The starting design is a 71-residue minibinder that rests its second and third helices, and the loop between them, against DNA protection during starvation protein.

Target sequence: MGQKGKEISKLDHKWLLNELNKAYAFEWVVHYYASLAANIVSGLRTPVYQKIFEEAAEGELGHANRLAKRIAELGGEPPQTMAEIEKIAGFGKVNFPKNRSNIKGFIEVLIRMERHAIELYNDLSIKTHGKDIVTHELAEDLLAEEVAEEEEYENMLFFYDDEQFRGAAHDLDNIYIFGV

Starting binder sequence: NAADALLAELDREDITDEDLQALILNLRVLNAEAKDFEARGGKPSYIQPIKDGMVDTMRQINALREALRRQ

Modelled complex:
């Protein structure tokens, strides 16, 4: 914990730590739900999307760890219990499709979470700009990553709306083949 | 690529087995996805599962074709 590093932040530390704790908690919520999606998705394309959702979950855990490092640098601690994580994140209910082979529906839930993260980091970036350069750089980096992730999910969704493949992708999500 | 070659070969066959038809359709979608994501400069860690899925699907297609020939 650097005395000078804390002194150059021109923001109220209690407010800043609260904002970082919200981001930390939300990243854990996204990590959990992306992991859950990987574990419950079904159908012919499960091997592909299970791995994609696993990669997404790992990325969000990485984001949480970077936020925890900044929280510690500012003399704080992240939320101490899973109950606090859920409360502080404040995202609301996450409902994956009841039909677990509906890959499009899983992606639609995850992209909604990405869009929430974009809003969160954009706000943090704006509020730290010119006032806490270290936190601003972190927020800007995380924002860029979330914007890129939204685009990745949008590209995946295009195949469900493409006239050439629309019926094919939808039909595959509802097919089960023995041994696959 | 190998998927293009296999799909072209299969297009010339009269395929009636429903499981084989589903596997061929899956390969066609995965091949298009991989090409599109690569063209857009997509995330390599998301592209690689698609490519791995293509390889696995081609293996399954060929295994099922062999099994059907033995009938």

Binder helix 2 runs along a largely nonpolar stretch of the target that includes Met156, Phe159 and Leu172, while helix 3 covers target Val48 and Ile52. The structures are models, and every effect on binding is a prediction drawn from them, not a measurement.

The first mutant carries p.Val29Gln in helix 2, where the valine lies against target Ala168 and Leu172. According to the prediction, the substitution makes the binder worse at holding the target. The mutant cannot be placed reliably, so its contacts are unknown, although a polar amide may be a poor match for these nonpolar neighbors.

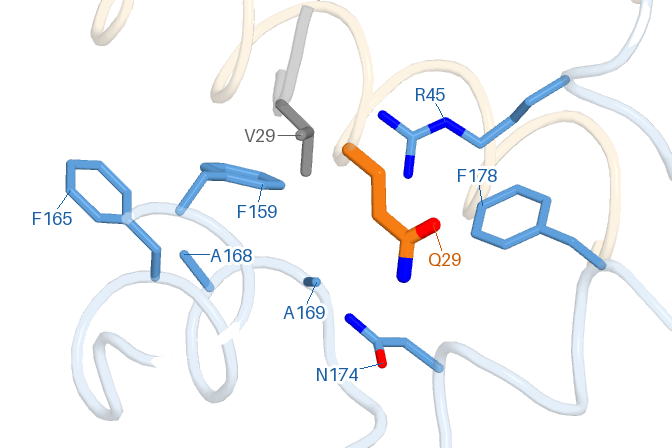
Binder p.Val29Gln with target Phe159, Phe165 and Ala168, showing the old side chain in gray, the new one in orange and target residues in blue. In every panel, a dashed line is a polar contact in that particular model; the text counts only contacts that most of the models share.

Further along helix 2, p.Asp36Phe replaces an aspartate that touches target Phe159. Relative to the starting design, predicted binding improves greatly. The new ring meets both Phe159 and Asn155, and binder Arg40 gains a hydrogen bond to Asn155, while contacts with target Ile175 and Phe158 lapse. An aromatic partner probably suits Phe159 better than a carboxylate, which is costly to shield from water. This mutant becomes the best design so far.

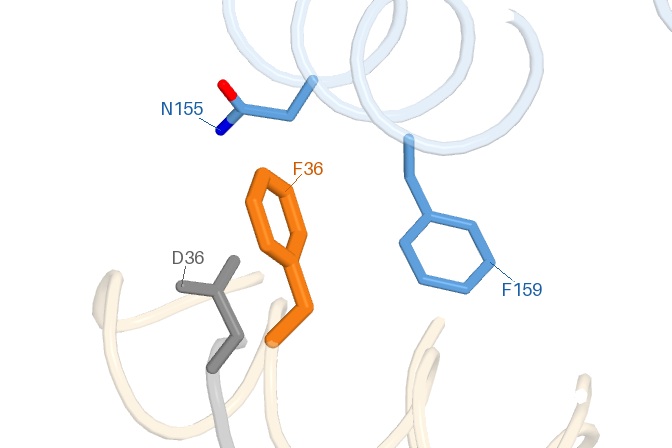
Binder p.Asp36Phe with target Asn155 and Phe159.

The substitution p.Glu33Arg alters a helix 2 glutamate that forms a salt bridge with target Arg45, hydrogen-bonds to target Tyr49 and touches Phe159. With it, the modeled association seems to deteriorate sharply. Arginine keeps the Tyr49 and Phe159 contacts but puts a positive charge beside Arg45, so the likely cause is that attraction has become repulsion.

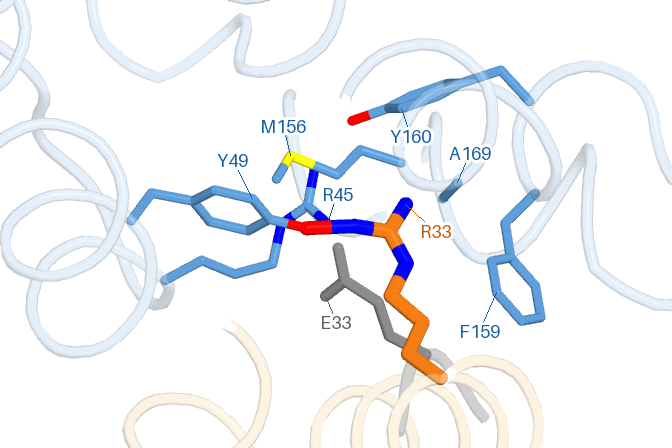
Binder p.Glu33Arg with target Arg45, Tyr49 and Phe159.

In helix 3, p.Tyr46Val replaces a tyrosine that nestles among target Ile52, Glu55, Glu149, Glu152 and Met156 and hydrogen-bonds to Glu149. The computed change in binding is a decrease. Valine reaches only Met156, and binder Arg40 also loses its hold on Asn155. The short side chain presumably leaves much of the ring's space unfilled.

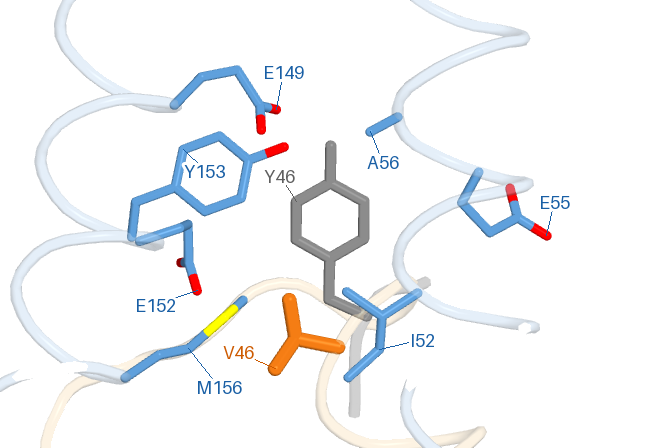
Binder p.Tyr46Val with target Ile52, Glu55, Glu149, Glu152 and Met156.

Binder Arg40, in helix 2, leans on target Asn155 and hydrogen-bonds to it. Shortening it through p.Arg40Ser is predicted to hurt binding. Serine only grazes Asn155, which suggests that a polar group needs a long side chain to reach its partner from here.

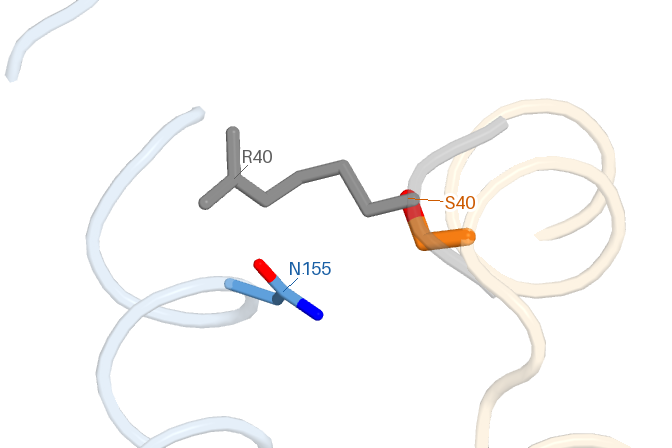
Binder p.Arg40Ser with target Asn155.

The substitution p.Val29Ala returns to the helix 2 valine, which in the best design so far lies against target Phe159. Judged against that design, it confers diminished binding in the model. Alanine makes only glancing contact with Phe159 and Leu172. Together with the glutamine result, this suggests that the position needs both nonpolar character and some bulk.

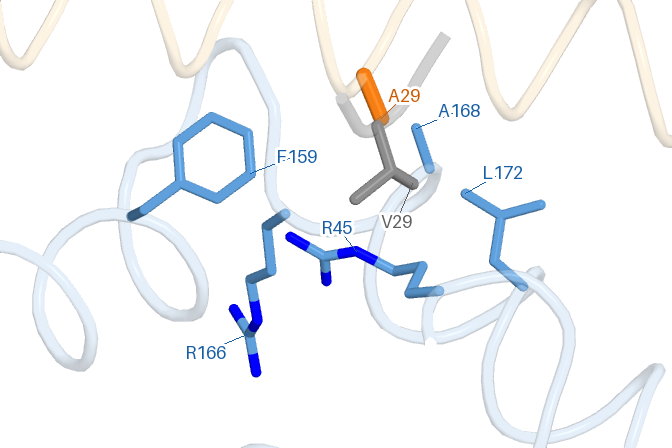
Binder p.Val29Ala with target Phe159, Ala168 and Leu172.

Another mutant, p.Tyr46Lys, exchanges the helix 3 tyrosine that spans target Ile52, Met156 and the neighboring glutamates. According to the prediction, it makes the binder much worse at holding the target. Lysine forms a salt bridge with Glu149 and still touches Ile52, Glu152 and Met156, but binder Ser45 and Pro49 lose contact with target Glu55 and Val48, respectively. As with valine, the broad ring appears to be missed, and a matching charge does not make up for it.

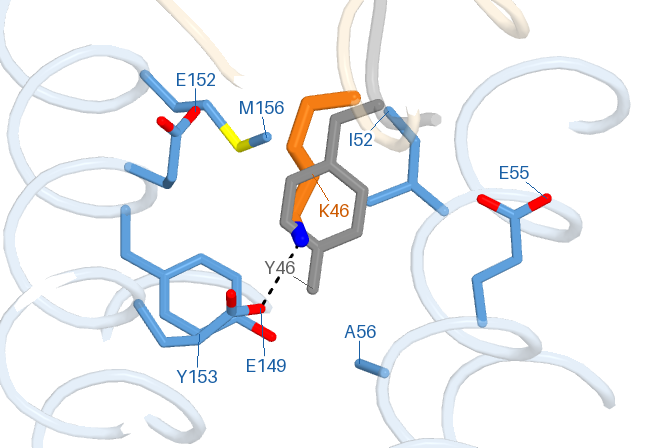
Binder p.Tyr46Lys with target Ile52, Glu149, Glu152 and Met156.

The substitution p.Phe36Tyr adds a hydroxyl to the binder ring that rests on target Asn155 and Phe159. Relative to the best design so far, predicted binding is essentially unchanged. Tyrosine keeps the same partners, consistent with the ring doing the work, and Phe36 stays in place.

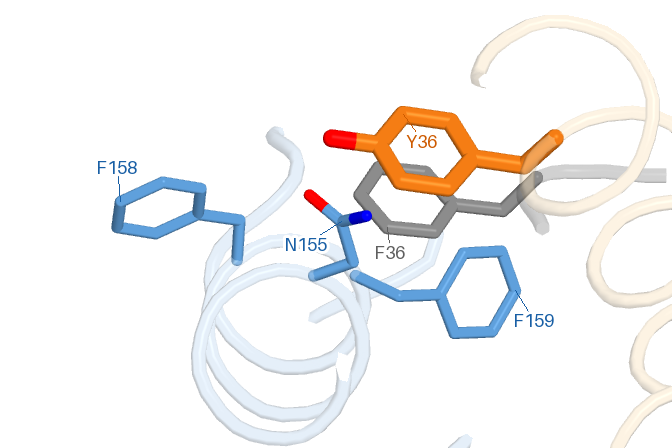
Binder p.Phe36Tyr with target Asn155, Phe158 and Phe159.

Earlier in helix 2, Leu25 touches target Leu172. With p.Leu25Met, the modeled association seems to hold at about the same level. Methionine also meets Leu172, so either nonpolar side chain appears to serve, and the leucine is kept.

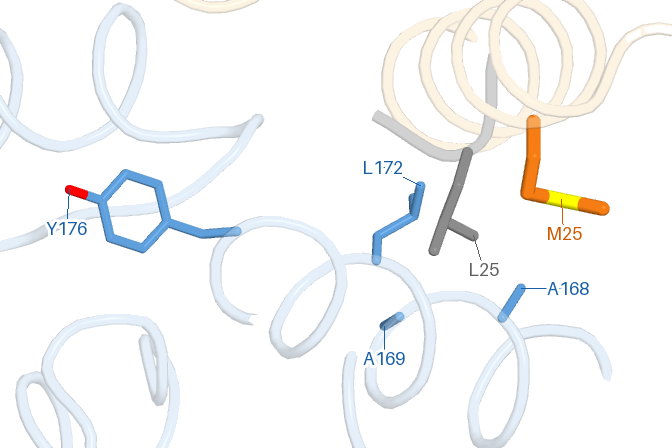
Binder p.Leu25Met with target Ala168 and Leu172.

In the loop between helices 2 and 3, p.Gly42Arg replaces a glycine that just brushes target Glu152. The computed change in binding is negligible. Arginine lies along Glu151, Glu152 and Asn155 and forms salt bridges with both glutamates. The gain may be offset by the cost of ordering a long side chain or of giving up glycine's backbone freedom. The substitution is not kept.

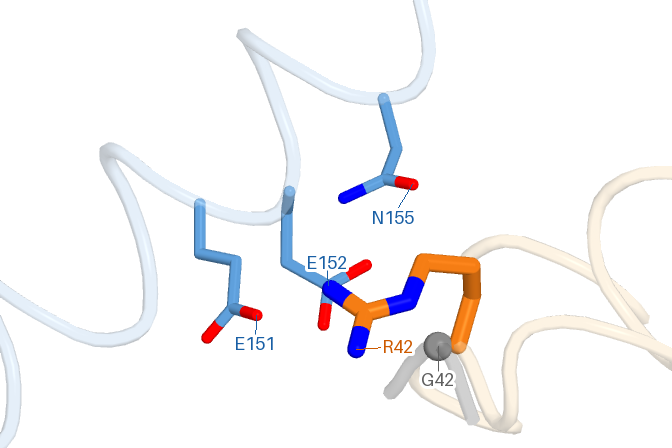
Binder p.Gly42Arg with target Glu151, Glu152 and Asn155.

Binder Gln21, in helix 2, has no persistent partner on the target. The substitution p.Gln21Lys looks neutral for predicted binding. Lysine finds no lasting partner either, although the adjacent Ala22 regains contact with target Ile175. The position probably faces solvent, and it remains glutamine.

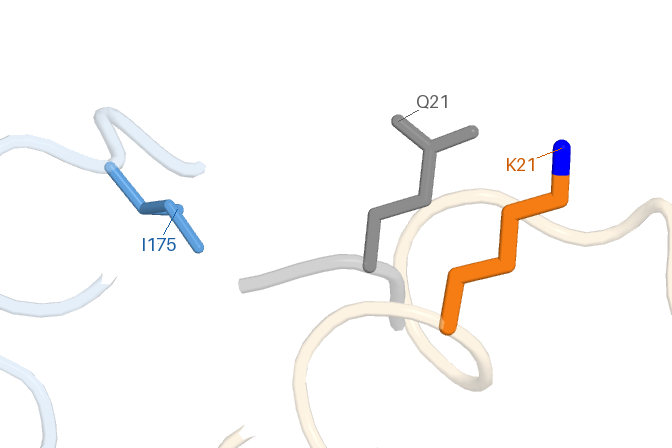
Binder p.Gln21Lys with target Ile175.

In helix 3, p.Pro49Ile replaces a proline that sits against target Val48, Lys51 and Ile52. Judged against the best design so far, it confers improved binding in the model. Isoleucine has the same neighbors, while binder Ser45 now hydrogen-bonds to target Glu55 and Ala22 touches Ile175. The branched side chain may fit this nonpolar patch more closely, and removing proline may let the helix settle differently. This mutant, which retains Phe36, becomes the best design so far.

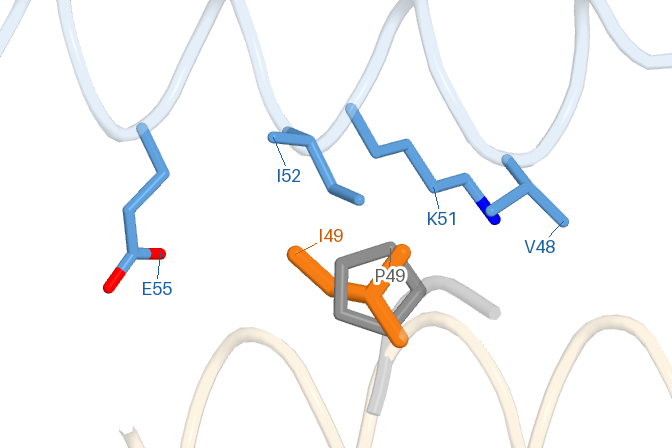
Binder p.Pro49Ile with target Val48, Lys51, Ile52 and Glu55.

One helical turn onward, p.Gly53Leu changes a glycine that only skims target Val48. According to the prediction, it leaves the binder no better or worse at holding the target. Leucine covers Pro47 and Val48, but helix 2 loses contacts with target Leu172, Ile175 and Ile177 as binder Leu25 moves to Ala169, Asn174 and Phe178. The gains and losses may cancel, and the glycine is kept.

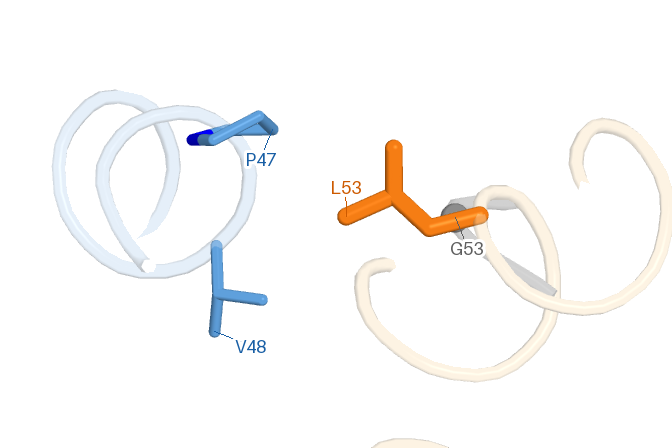
Binder p.Gly53Leu with target Pro47 and Val48.

The substitution p.Gly42Tyr revisits the loop glycine at the edge of target Glu152. Relative to the best design so far, predicted binding deteriorates greatly. Tyrosine lies against Glu152 and Asn155, and these contacts alone do not explain the drop. Possibly a side chain here carries a cost that arginine repays with salt bridges and a rigid, uncharged ring cannot.

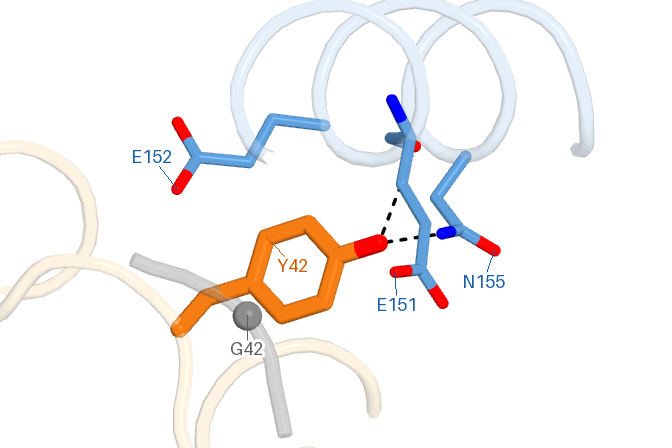
Binder p.Gly42Tyr with target Glu151, Glu152 and Asn155.

Next, p.Phe36Tyr is tested in the design containing Ile49, where the phenylalanine touches target Asn155, Phe158 and Phe159. With this substitution, the modeled association seems to improve. Tyrosine keeps those partners, and binder Leu25 gains contact with target Ala168. The hydroxyl makes no evident hydrogen bond, so the contacts do not clearly explain why a previously neutral exchange now helps; the benefit may depend on the background. This mutant becomes the best design so far.

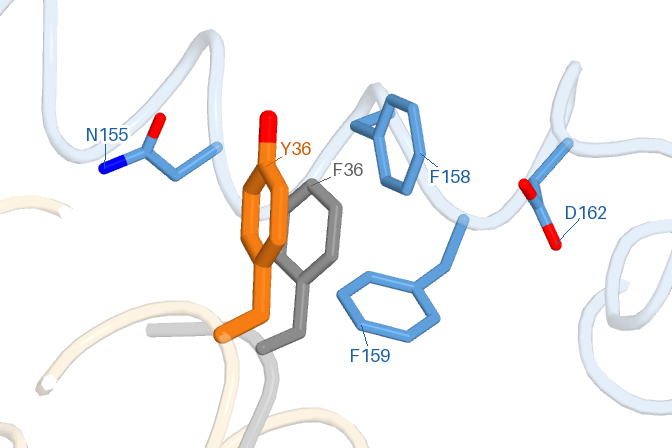
Binder p.Phe36Tyr with target Asn155, Phe158, Phe159 and Asp162.

The substitution p.Glu33Trp removes the helix 2 glutamate that pairs with target Arg45, hydrogen-bonds to Tyr49 and touches Phe159. The computed change in binding is a large decrease. Tryptophan spreads over target Val48, Tyr49, Ile52, Met156 and Phe159, and binder Arg40 gains a salt bridge with Glu151, but both of the glutamate's polar interactions disappear. Since arginine here also fares much worse, the charge pairing with Arg45 is probably what matters most.

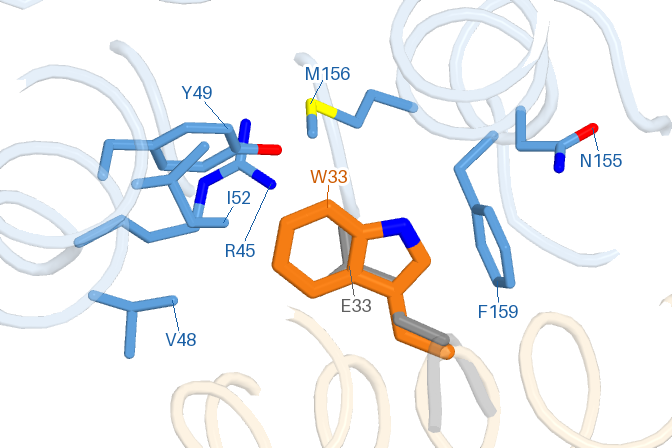
Binder p.Glu33Trp with target Arg45, Val48, Tyr49, Ile52, Met156 and Phe159.

The best design overall differs from the start by p.Asp36Tyr, reached by way of phenylalanine, and p.Pro49Ile. It is predicted to bind far better than the starting design, and its interface is modeled with confidence.

Final binder sequence: NAADALLAELDREDITDEDLQALILNLRVLNAEAKYFEARGGKPSYIQIIKDGMVDTMRQINALREALRRQ

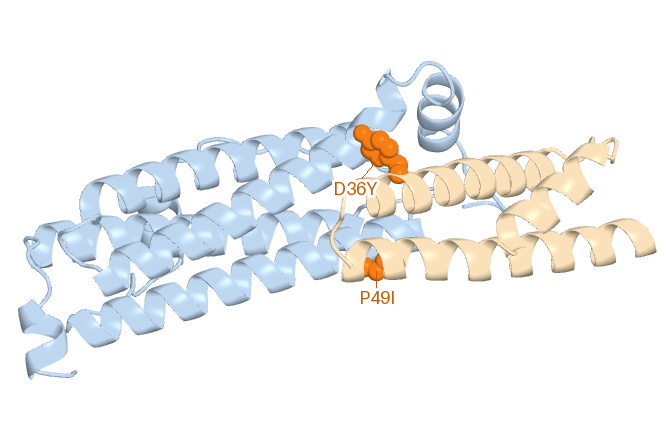
The final complex, with the target in pale blue, the binder in pale orange and side chains that differ from the start as orange spheres.

Against this target, the predictions favor nonpolar packing combined with well-placed polar anchors. On binder helix 2, they favor an aromatic ring at position 36 against target Phe159, valine at 29 on the nonpolar surface around target Leu172, glutamate at 33 for target Arg45 and Tyr49, and a long hydrogen-bonding arginine at 40 for target Asn155. On helix 3, they favor tyrosine at 46, bridging target Ile52, Met156 and Glu149, and isoleucine at 49 against target Val48 and Ile52.

The predictions disfavor replacing binder Glu33 with a positive or bulky aromatic residue, giving up the Tyr46 ring, shortening Arg40, making Val29 smaller or polar, and placing tyrosine at loop position 42. Binder positions 21, 25 and 53 tolerate the substitutions tried, but additional contacts, even salt bridges, do not by themselves bring better predicted binding.